Mutational analysis of a minibinder against a bacterial cupin

The surface covered by the binder was formed mostly by β-strands of the target, a bacterial cupin type-2 domain-containing protein. It presented phenylalanines, methionines and other nonpolar side chains, interspersed with charged ones. The binder, 66 residues long, met it with strands, a helix and a C-terminal loop.

Target sequence: MQMTVMTLQPGEDIGLELRTTTDQFLRVEQGSGIVMMGDSEEDLDFQQRVEDDFAIFIPAGKWHNLRNDSDVPLKLYSIYTPVEHPHGTVHKTREEGILHDHDH

Starting binder sequence: EELLKTFEIEPVDELKKILSDFPKFDDSHYLVLEIYTDGFKIMIKDKETDEVVYEEIKDKKVIVIP

Predicted structure:
């Protein structure tokens, strides 16, 4: 399990991402934004506004981003649960002092 | 309403900082998040007894992808 804390300034986002081996929980502690998800990186057809106290559950295999489209900082935390331990990773030989990610 | 996922989080330092306004969260506790199709529940439990010492239900404040 991995946990991160982030603050997004107005107009910033967490970055378009797909995680294939972890589920994620995002909790908005302060602020608001728009969450975007989809089955392809080029078509994030699910979009919904989130506010403080909202949670976002992102199953493994969903392309996603979260953007602060407001004029105040957006504070959030993220929790990642690995599906199993890393032995299920098929990517290898990618040098990347990465924190417990399996296959970016 | 259907339970989709349970997260159990140890009291790591980052979590204690996030929950600093909750006065009883310490190393004897752990956090439980239950994600439902239309909400989520947040609980703080005692590690030794599994008693719920804090519970809050958040109706309709969850975004879940079908």
């Amino acid at each position: 399990m991995q946990m991160t804390v982030m603050t997004l300034q107005p107009g910033e986002d967490i970055g378009l991402e797909l995680r294939t081996t972890t589920d994620q929980f995002l909790r908005v502690e302060q602020g608001s934004g728009i969450v975007m998800m989809g089955d392809s990186e080029e078509d994030l057809d699910f979009q919904q506004r989130v506010e403080d106290d909202f949670a976002i559950f992102i199953p493994a295999g969903k392309w996603h981003n979260l953007r602060n489209d407001s004029d105040v900082p957006l504070k959030l935390y993220s929790i990642y649960t690995p599906v199993e331990h890393p032995h299920g990773t098929v990517h290898k030989t990618r040098e990347e002092g990465i924190l417990h990610d399996h296959d970016h | 309403e259907e339970l989709l996922k349970t997260f159990e989080i140890e009291p790591v330092d980052e979590l204690k900082k996030i929950l600093s306004d909750f006065p009883k969260f310490d190393d004897s506790h752990y956090l439980v998040l239950e994600i439902y199709t239309d909400g989520f529940k947040i609980m703080i439990k005692d590690k030794e007894t599994d008693e719920v010492v804090y519970e809050e239900i958040k109706d309709k404040k969850v975004i879940v992808i079908p």

All structures and effects came from comparing computed models, and none was measured. Each mutant was made from the running best, initially the starting design, and compared with it. Mutations, always in the binder, were carried forward only where stated.

(1) Helix isoleucine 18 was changed to alanine and loop isoleucine 65 to leucine. The former had touched target Met3, Val5 and Tyr77, the latter target Met37, Phe46 and Lys62. The pair was predicted to be binding-neutral. Ala18 reached only Tyr77, while Leu65 kept its predecessor's partners, suggesting that bulk at position 18 was dispensable.

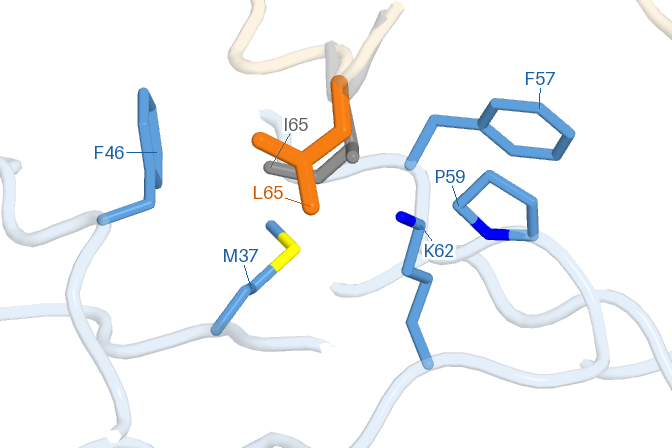
Isoleucine 65 (gray) to leucine (orange), with target Met37, Phe46 and Lys62 among the residues in blue. Each close-up shows one of several predicted models, with close polar atoms joined by dashes; some don't hold up in repeat predictions, and the text doesn't count them.

(2) Isoleucine 9 to threonine was paired with leucine 15 to tyrosine. Ile9, in the first strand, had rested on target Met1 and Ile79, and Leu15, in the helix, on target Met3. With these swaps, the design ended up a weaker predicted binder. It could not be placed reliably on the target, leaving its contacts unknown and either mutation a possible cause.

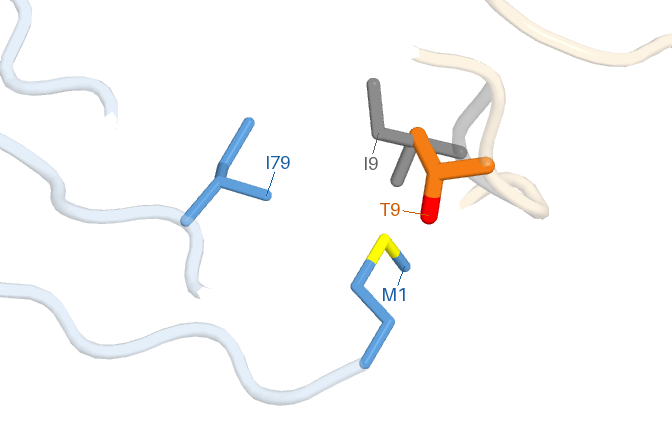
Isoleucine 9 to threonine, superimposed on the earlier pose beside target Met1 and Ile79.

(3) Isoleucine 9, beside target Met1 and Ile79, became methionine, and loop isoleucine 63 became threonine. Ile63 had lain against target Phe46, Gln48, Val50 and Phe54, its backbone hydrogen-bonded to Ala55 and Phe57. Predicted affinity was retained. Met9 added target Met3, while Thr63 gave up Val50 and Phe54 but hydrogen-bonded to Gln48. The backbone bonds survived, which may explain the tolerance.

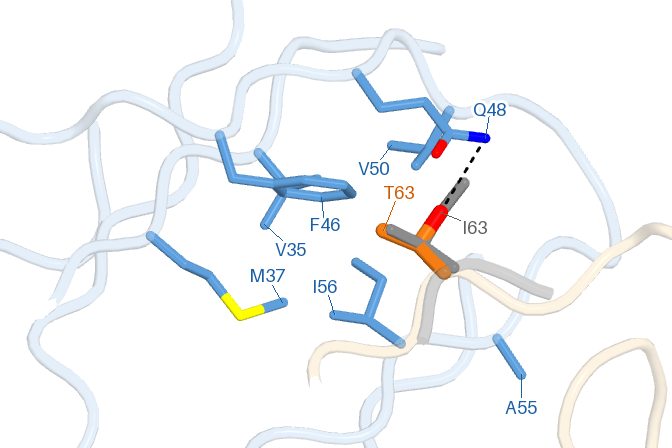
Isoleucine 63 to threonine, near target Phe46, Gln48 and Val50.

(4) Three strand residues changed: lysine 5 to leucine, phenylalanine 7 to aspartate and phenylalanine 40 to alanine. On the target, the lysine had touched Phe57 and formed a salt bridge with Asp23, the first phenylalanine had covered Phe25 and Phe57, and the second Arg27 and Ala55. The combination was a predicted loss for binding. No dependable arrangement emerged. Removing aromatic rings and placing a charge against nonpolar surface were plausible, inseparable causes.

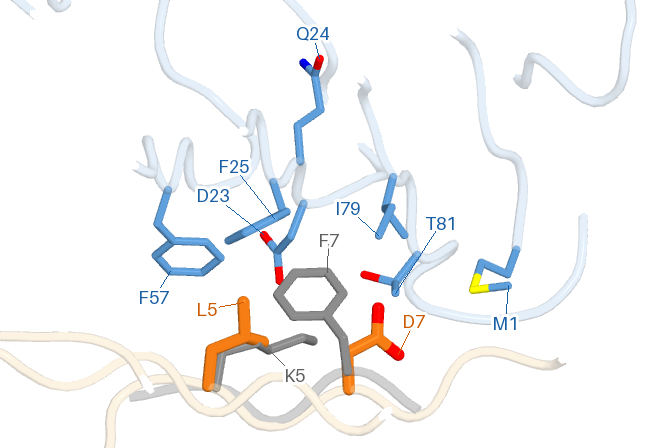
Phenylalanine 7 to aspartate and lysine 5 to leucine, overlaid on the earlier pose near target Asp23, Phe25 and Phe57.

(5) Lysine 5, the partner of target Asp23 and Phe57, was changed alone to asparagine. The resulting design was expected to bind much like the running best. Asn5 still touched Phe57 and hydrogen-bonded to Asp23, so a neutral polar contact could apparently stand in for the salt bridge.

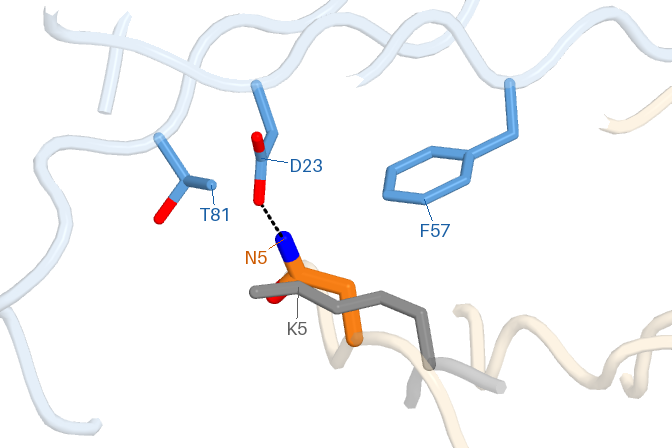
Lysine 5 to asparagine, with target Asp23, Phe57 and Thr81.

(6) This mutant combined glutamate 8 to isoleucine, lysine 60 to glutamate and isoleucine 63 to valine. Strand Glu8 had grazed target Met1 and loop Lys60 target Phe54, while Ile63 occupied the patch around target Phe46. Computed affinity stayed about level. Neither Ile8 nor Glu60 held a steady contact. Val63 kept the backbone bonds and exchanged target Val50 for target Val35 and Ile56, suggesting that the patch accepted a smaller branched residue.

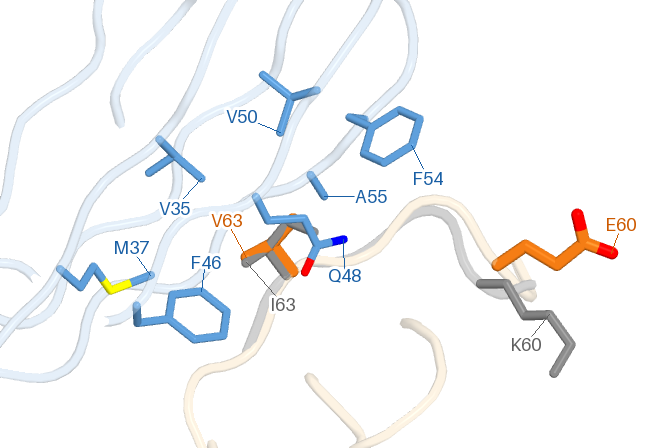
Isoleucine 63 to valine and lysine 60 to glutamate, near target Val35, Phe46 and Phe54.

(7) Glutamate 14 became lysine, phenylalanine 40 aspartate and isoleucine 63 methionine. Helix Glu14 had brushed target Met3, Phe40 had covered target Arg27 and Ala55, and Ile63 the target's Phe46 patch. Together they were a large predicted loss for binding. The complex was too uncertain to assign contacts. Aspartate may have been repelled by target Asp53, or unbranched methionine may have fitted poorly.

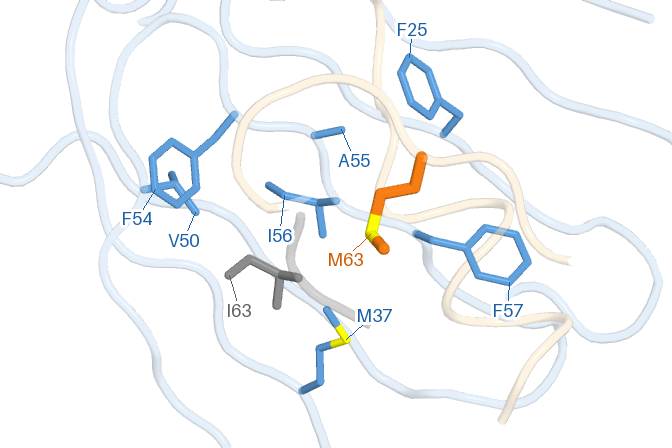
Isoleucine 63 to methionine, placed on the earlier pose among target Val50, Phe54 and Ile56.

(8) Isoleucine 9, which lay on target Met1 and Ile79, was changed to threonine alone. This swap left a weaker predicted binder. Its position on the target was unresolved, but a small polar residue probably suited these nonpolar neighbours poorly. The mutation could therefore have accounted for the loss in mutant 2.

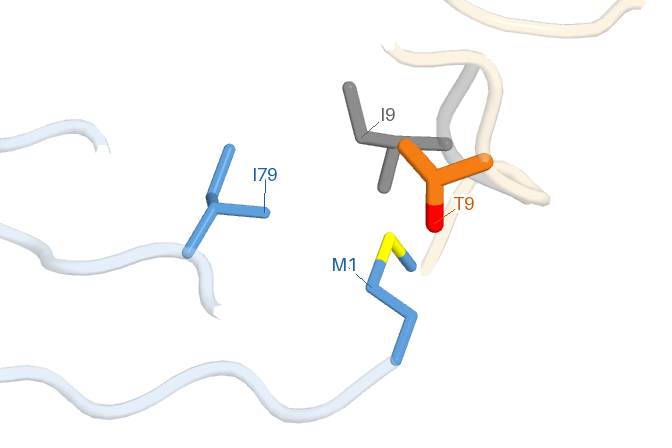
Isoleucine 9 to threonine, overlaid on the earlier pose with target Met1 and Ile79.

(9) Isoleucine 18 was changed to valine and isoleucine 65 to proline. They had contacted target Met3, Val5 and Tyr77, and target Met37, Phe46 and Lys62, respectively. Predicted affinity improved greatly, and this mutant became the running best. Val18 let go of Val5, Pro65 added target Pro59 to the existing partners, and binder Glu14 settled against Met3. Proline may have stiffened the loop in a suitable shape, although its contribution was not isolated.

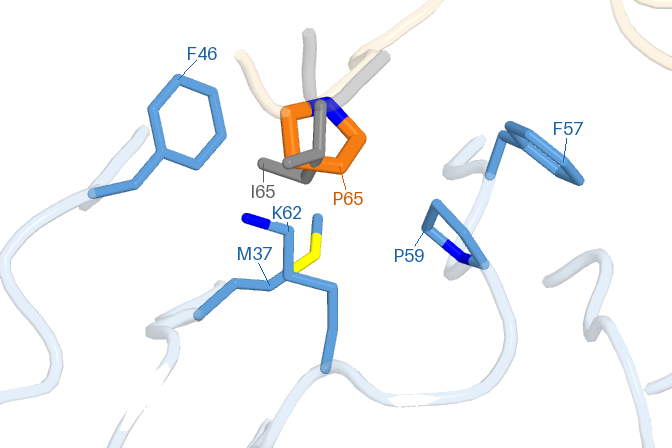
Isoleucine 65 to proline, with target Met37, Phe46, Pro59 and Lys62.

(10) In the loop, lysine 60 became glutamine and valine 62 isoleucine. Lys60 had skimmed target Phe54, and Val62 had rested on target Ala55. The pair was a loss for modelled binding. Ile62 kept Ala55 and Gln60 hydrogen-bonded to the backbone of target Asp53. However, binder Lys61 lost its backbone bond to Ala55, and binder Ile63 left target Val50, suggesting that the loop had been pulled out of alignment.

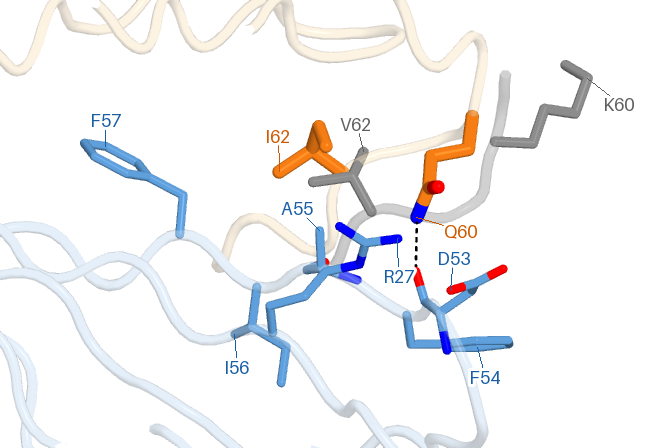
Valine 62 to isoleucine and lysine 60 to glutamine, near target Asp53, Phe54 and Ala55.

(11) Leucine 19 to phenylalanine was combined with isoleucine 35 to valine and valine 62 to isoleucine. Loop Leu19 had lacked a stable contact, second-strand Ile35 had touched target Phe25 and Phe57, and Val62 target Ala55. The design emerged a stronger predicted binder, and all three mutations were carried forward. Phe19 reached target Tyr77, the other two kept their partners, and binder Phe7 gained target Tyr80. The added aromatic packing may have helped, but no single mutation could be credited.

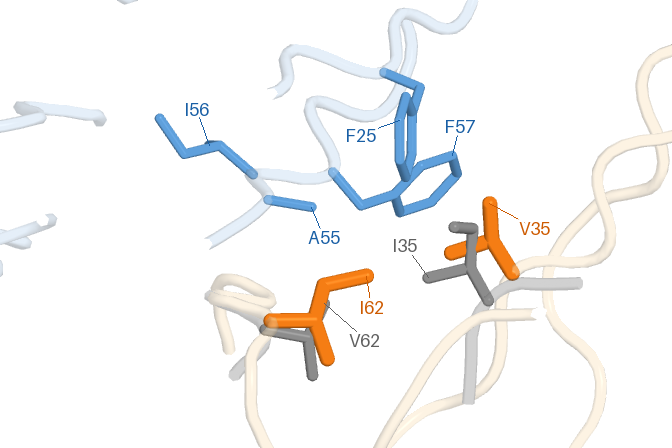
Isoleucine 35 to valine and valine 62 to isoleucine, with target Phe25, Ala55 and Phe57.

(12) Leucine 15, on target Met3, became methionine, and loop lysine 61 became valine. Lys61 had touched target Asp53 and Phe54, with a salt bridge to Asp53 and a backbone bond to Ala55. Predicted affinity fell sharply. The binder shifted, Met15 added target Tyr77, and Val61 merely leaned on Ala55. Binder Lys5 and Phe7 also lost their packing against target Asp23, so disruption of the loop may have spread across the interface.

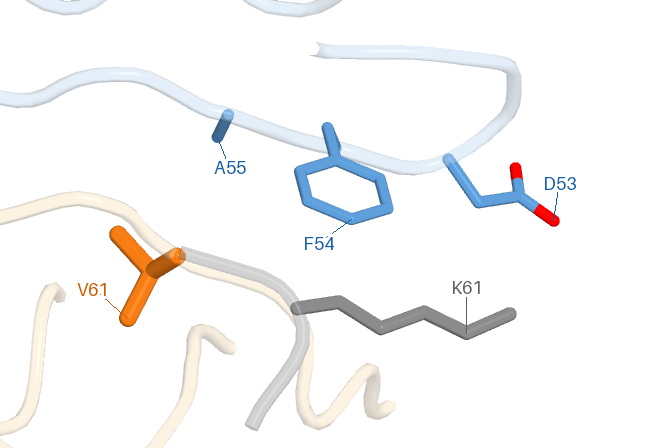
Lysine 61 to valine, beside target Asp53, Phe54 and Ala55.

(13) Isoleucine 9, then touching target Ile79, was changed to leucine, and lysine 61, paired with target Asp53, to glutamate. These mutations were a computed loss for binding. Leu9 touched target Met1 and Ile79. Glu61 kept target Phe54 and the backbone bond but parted from Asp53. Repulsion between the acids was a likely cause, though leucine could have contributed.

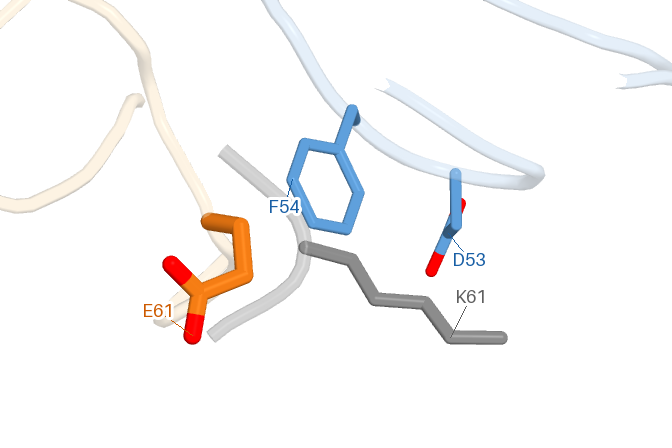
Lysine 61 to glutamate, beside target Asp53 and Phe54.

(14) Loop valine 64, which lay against target Phe57, became glutamate. With this swap, the binder was expected to bind more weakly. Glu64 only grazed target Met37, Phe46 and Phe57, while binder Val35 lost Phe57 and binder Lys61 lost target Asp53. A carboxylate presumably made a poor substitute for compact nonpolar packing on an aromatic ring.

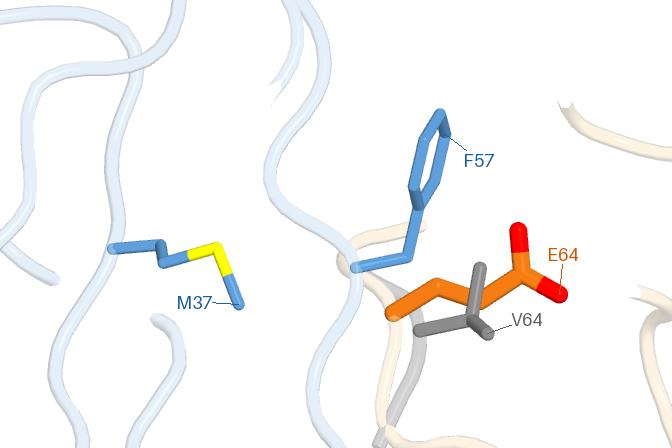
Valine 64 to glutamate, with target Met37 and Phe57.

(15) Isoleucine 44, a third-strand residue without persistent target contact, was shortened to valine. Modelled affinity diminished relative to the running best. Val44 likewise held no contact, so the interface did not explain the result. An effect on the binder's own packing was possible.

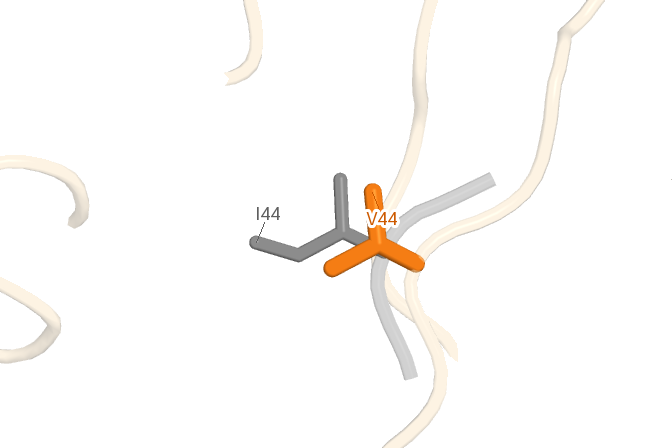
Isoleucine 44 to valine, with no target residue near enough to draw.

(16) Phenylalanine 40 became tyrosine and valine 64 methionine. Phe40 had covered target Phe25, Arg27 and Ala55, and Val64 target Phe57. The pair was a predicted setback for binding. Tyr40 kept its packing and hydrogen-bonded to Arg27 and the backbone of target Asp53, but Met64 made only glancing contacts and binder Pro65 lost target Phe46. Looser loop packing may have outweighed any benefit from the new bonds.

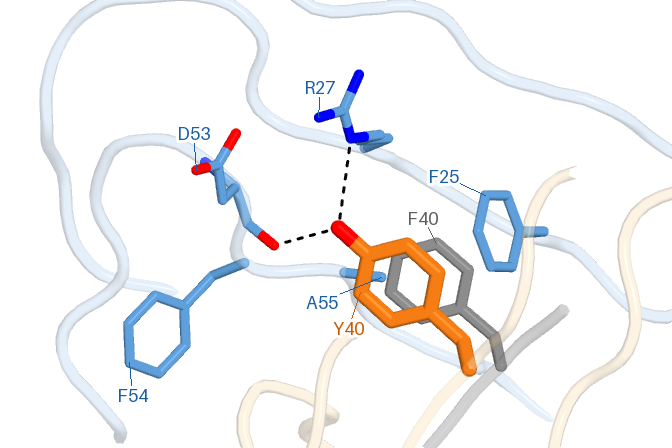
Phenylalanine 40 to tyrosine, among target Phe25, Arg27, Asp53 and Ala55.

(17) Second-strand leucine 33, which rested on target Phe25, was changed to alanine. The design ended up a stronger predicted binder and became the running best. Ala33 still touched Phe25. Binder Lys5 gained target Thr81 and a hydrogen bond to the backbone of target Pro82, and binder Ile9 reached target Met3. The smaller residue perhaps let the first strand settle closer, offsetting losses that included the salt bridge from binder Lys61 to target Asp53.

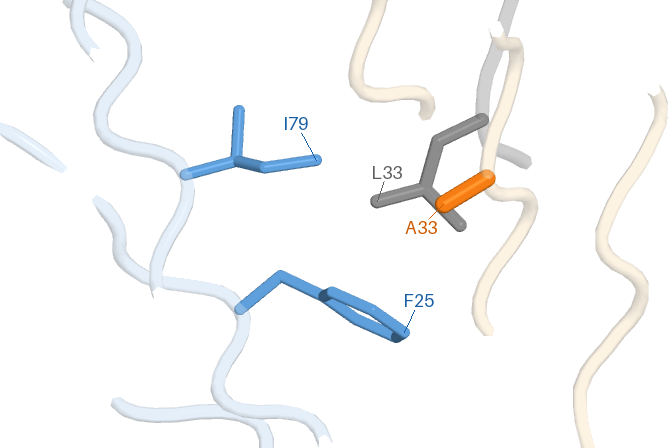
Leucine 33 to alanine, with target Phe25 and Ile79.

(18) Glutamate 8 became threonine, leucine 15 serine and methionine 43 glutamine. Glu8 had brushed target Met1 and Leu15 had lain on target Met3, whereas third-strand Met43 had no lasting contact. Predicted affinity was greatly diminished. Thr8 grazed target Gln2, and neither Ser15 nor Gln43 engaged the target steadily. Binder Ala33 and Ile42 lost target Phe25, and binder Val35 lost target Phe57. Removing the leucine may have unseated the binder, although the other mutations could not be excluded.

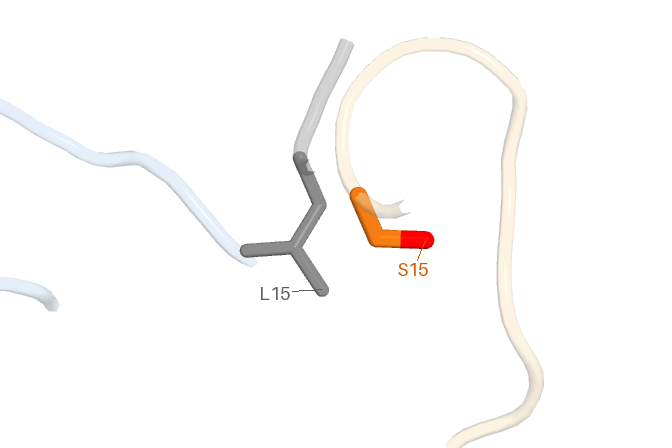
Leucine 15 to serine, with the earlier binder superimposed on the new pose and no target residue near enough to draw.

The best design overall was mutant 17, predicted to bind far better than the starting design, with a confidently modelled interface. It carried isoleucine 18 to valine, leucine 19 to phenylalanine, leucine 33 to alanine, isoleucine 35 to valine, valine 62 to isoleucine and isoleucine 65 to proline.

Final binder sequence: EELLKTFEIEPVDELKKVFSDFPKFDDSHYLVAEVYTDGFKIMIKDKETDEVVYEEIKDKKIIVPP

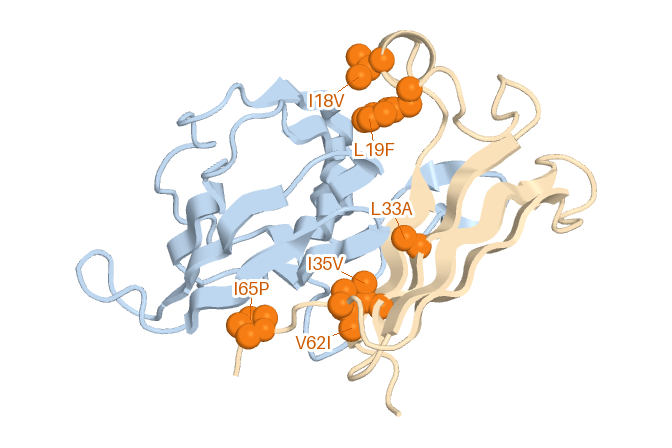
The final complex, with the target pale blue, the binder pale orange and side chains that differ from the start as orange spheres.

The predictions favored nonpolar cover for the target's strands. Binder Phe7, Val35, Phe40 and Ile42 gathered around target Phe25, where alanine served better than leucine at binder position 33. A sizeable hydrophobic residue at position 9 suited target Met1 and Ile79, and binder Leu15 lay on target Met3. Every replacement of binder Phe7, Leu15 or Phe40 accompanied a predicted loss, although none was tested alone. Position 5 accepted lysine or asparagine opposite target Asp23.

In the C-terminal loop, the predictions favored backbone pairing of binder positions 61 and 63 with target Ala55 and Phe57. The preferred loop had lysine at 61, a β-branched residue at 63, valine at 64 and proline at 65, the last introduced together with valine at 18. The models argued against small polar residues on the hydrophobic face, acids at binder positions 61 and 64, and shortening binder Ile44. Added hydrogen bonds brought no predicted gain where the loop also lost packing or backbone pairing.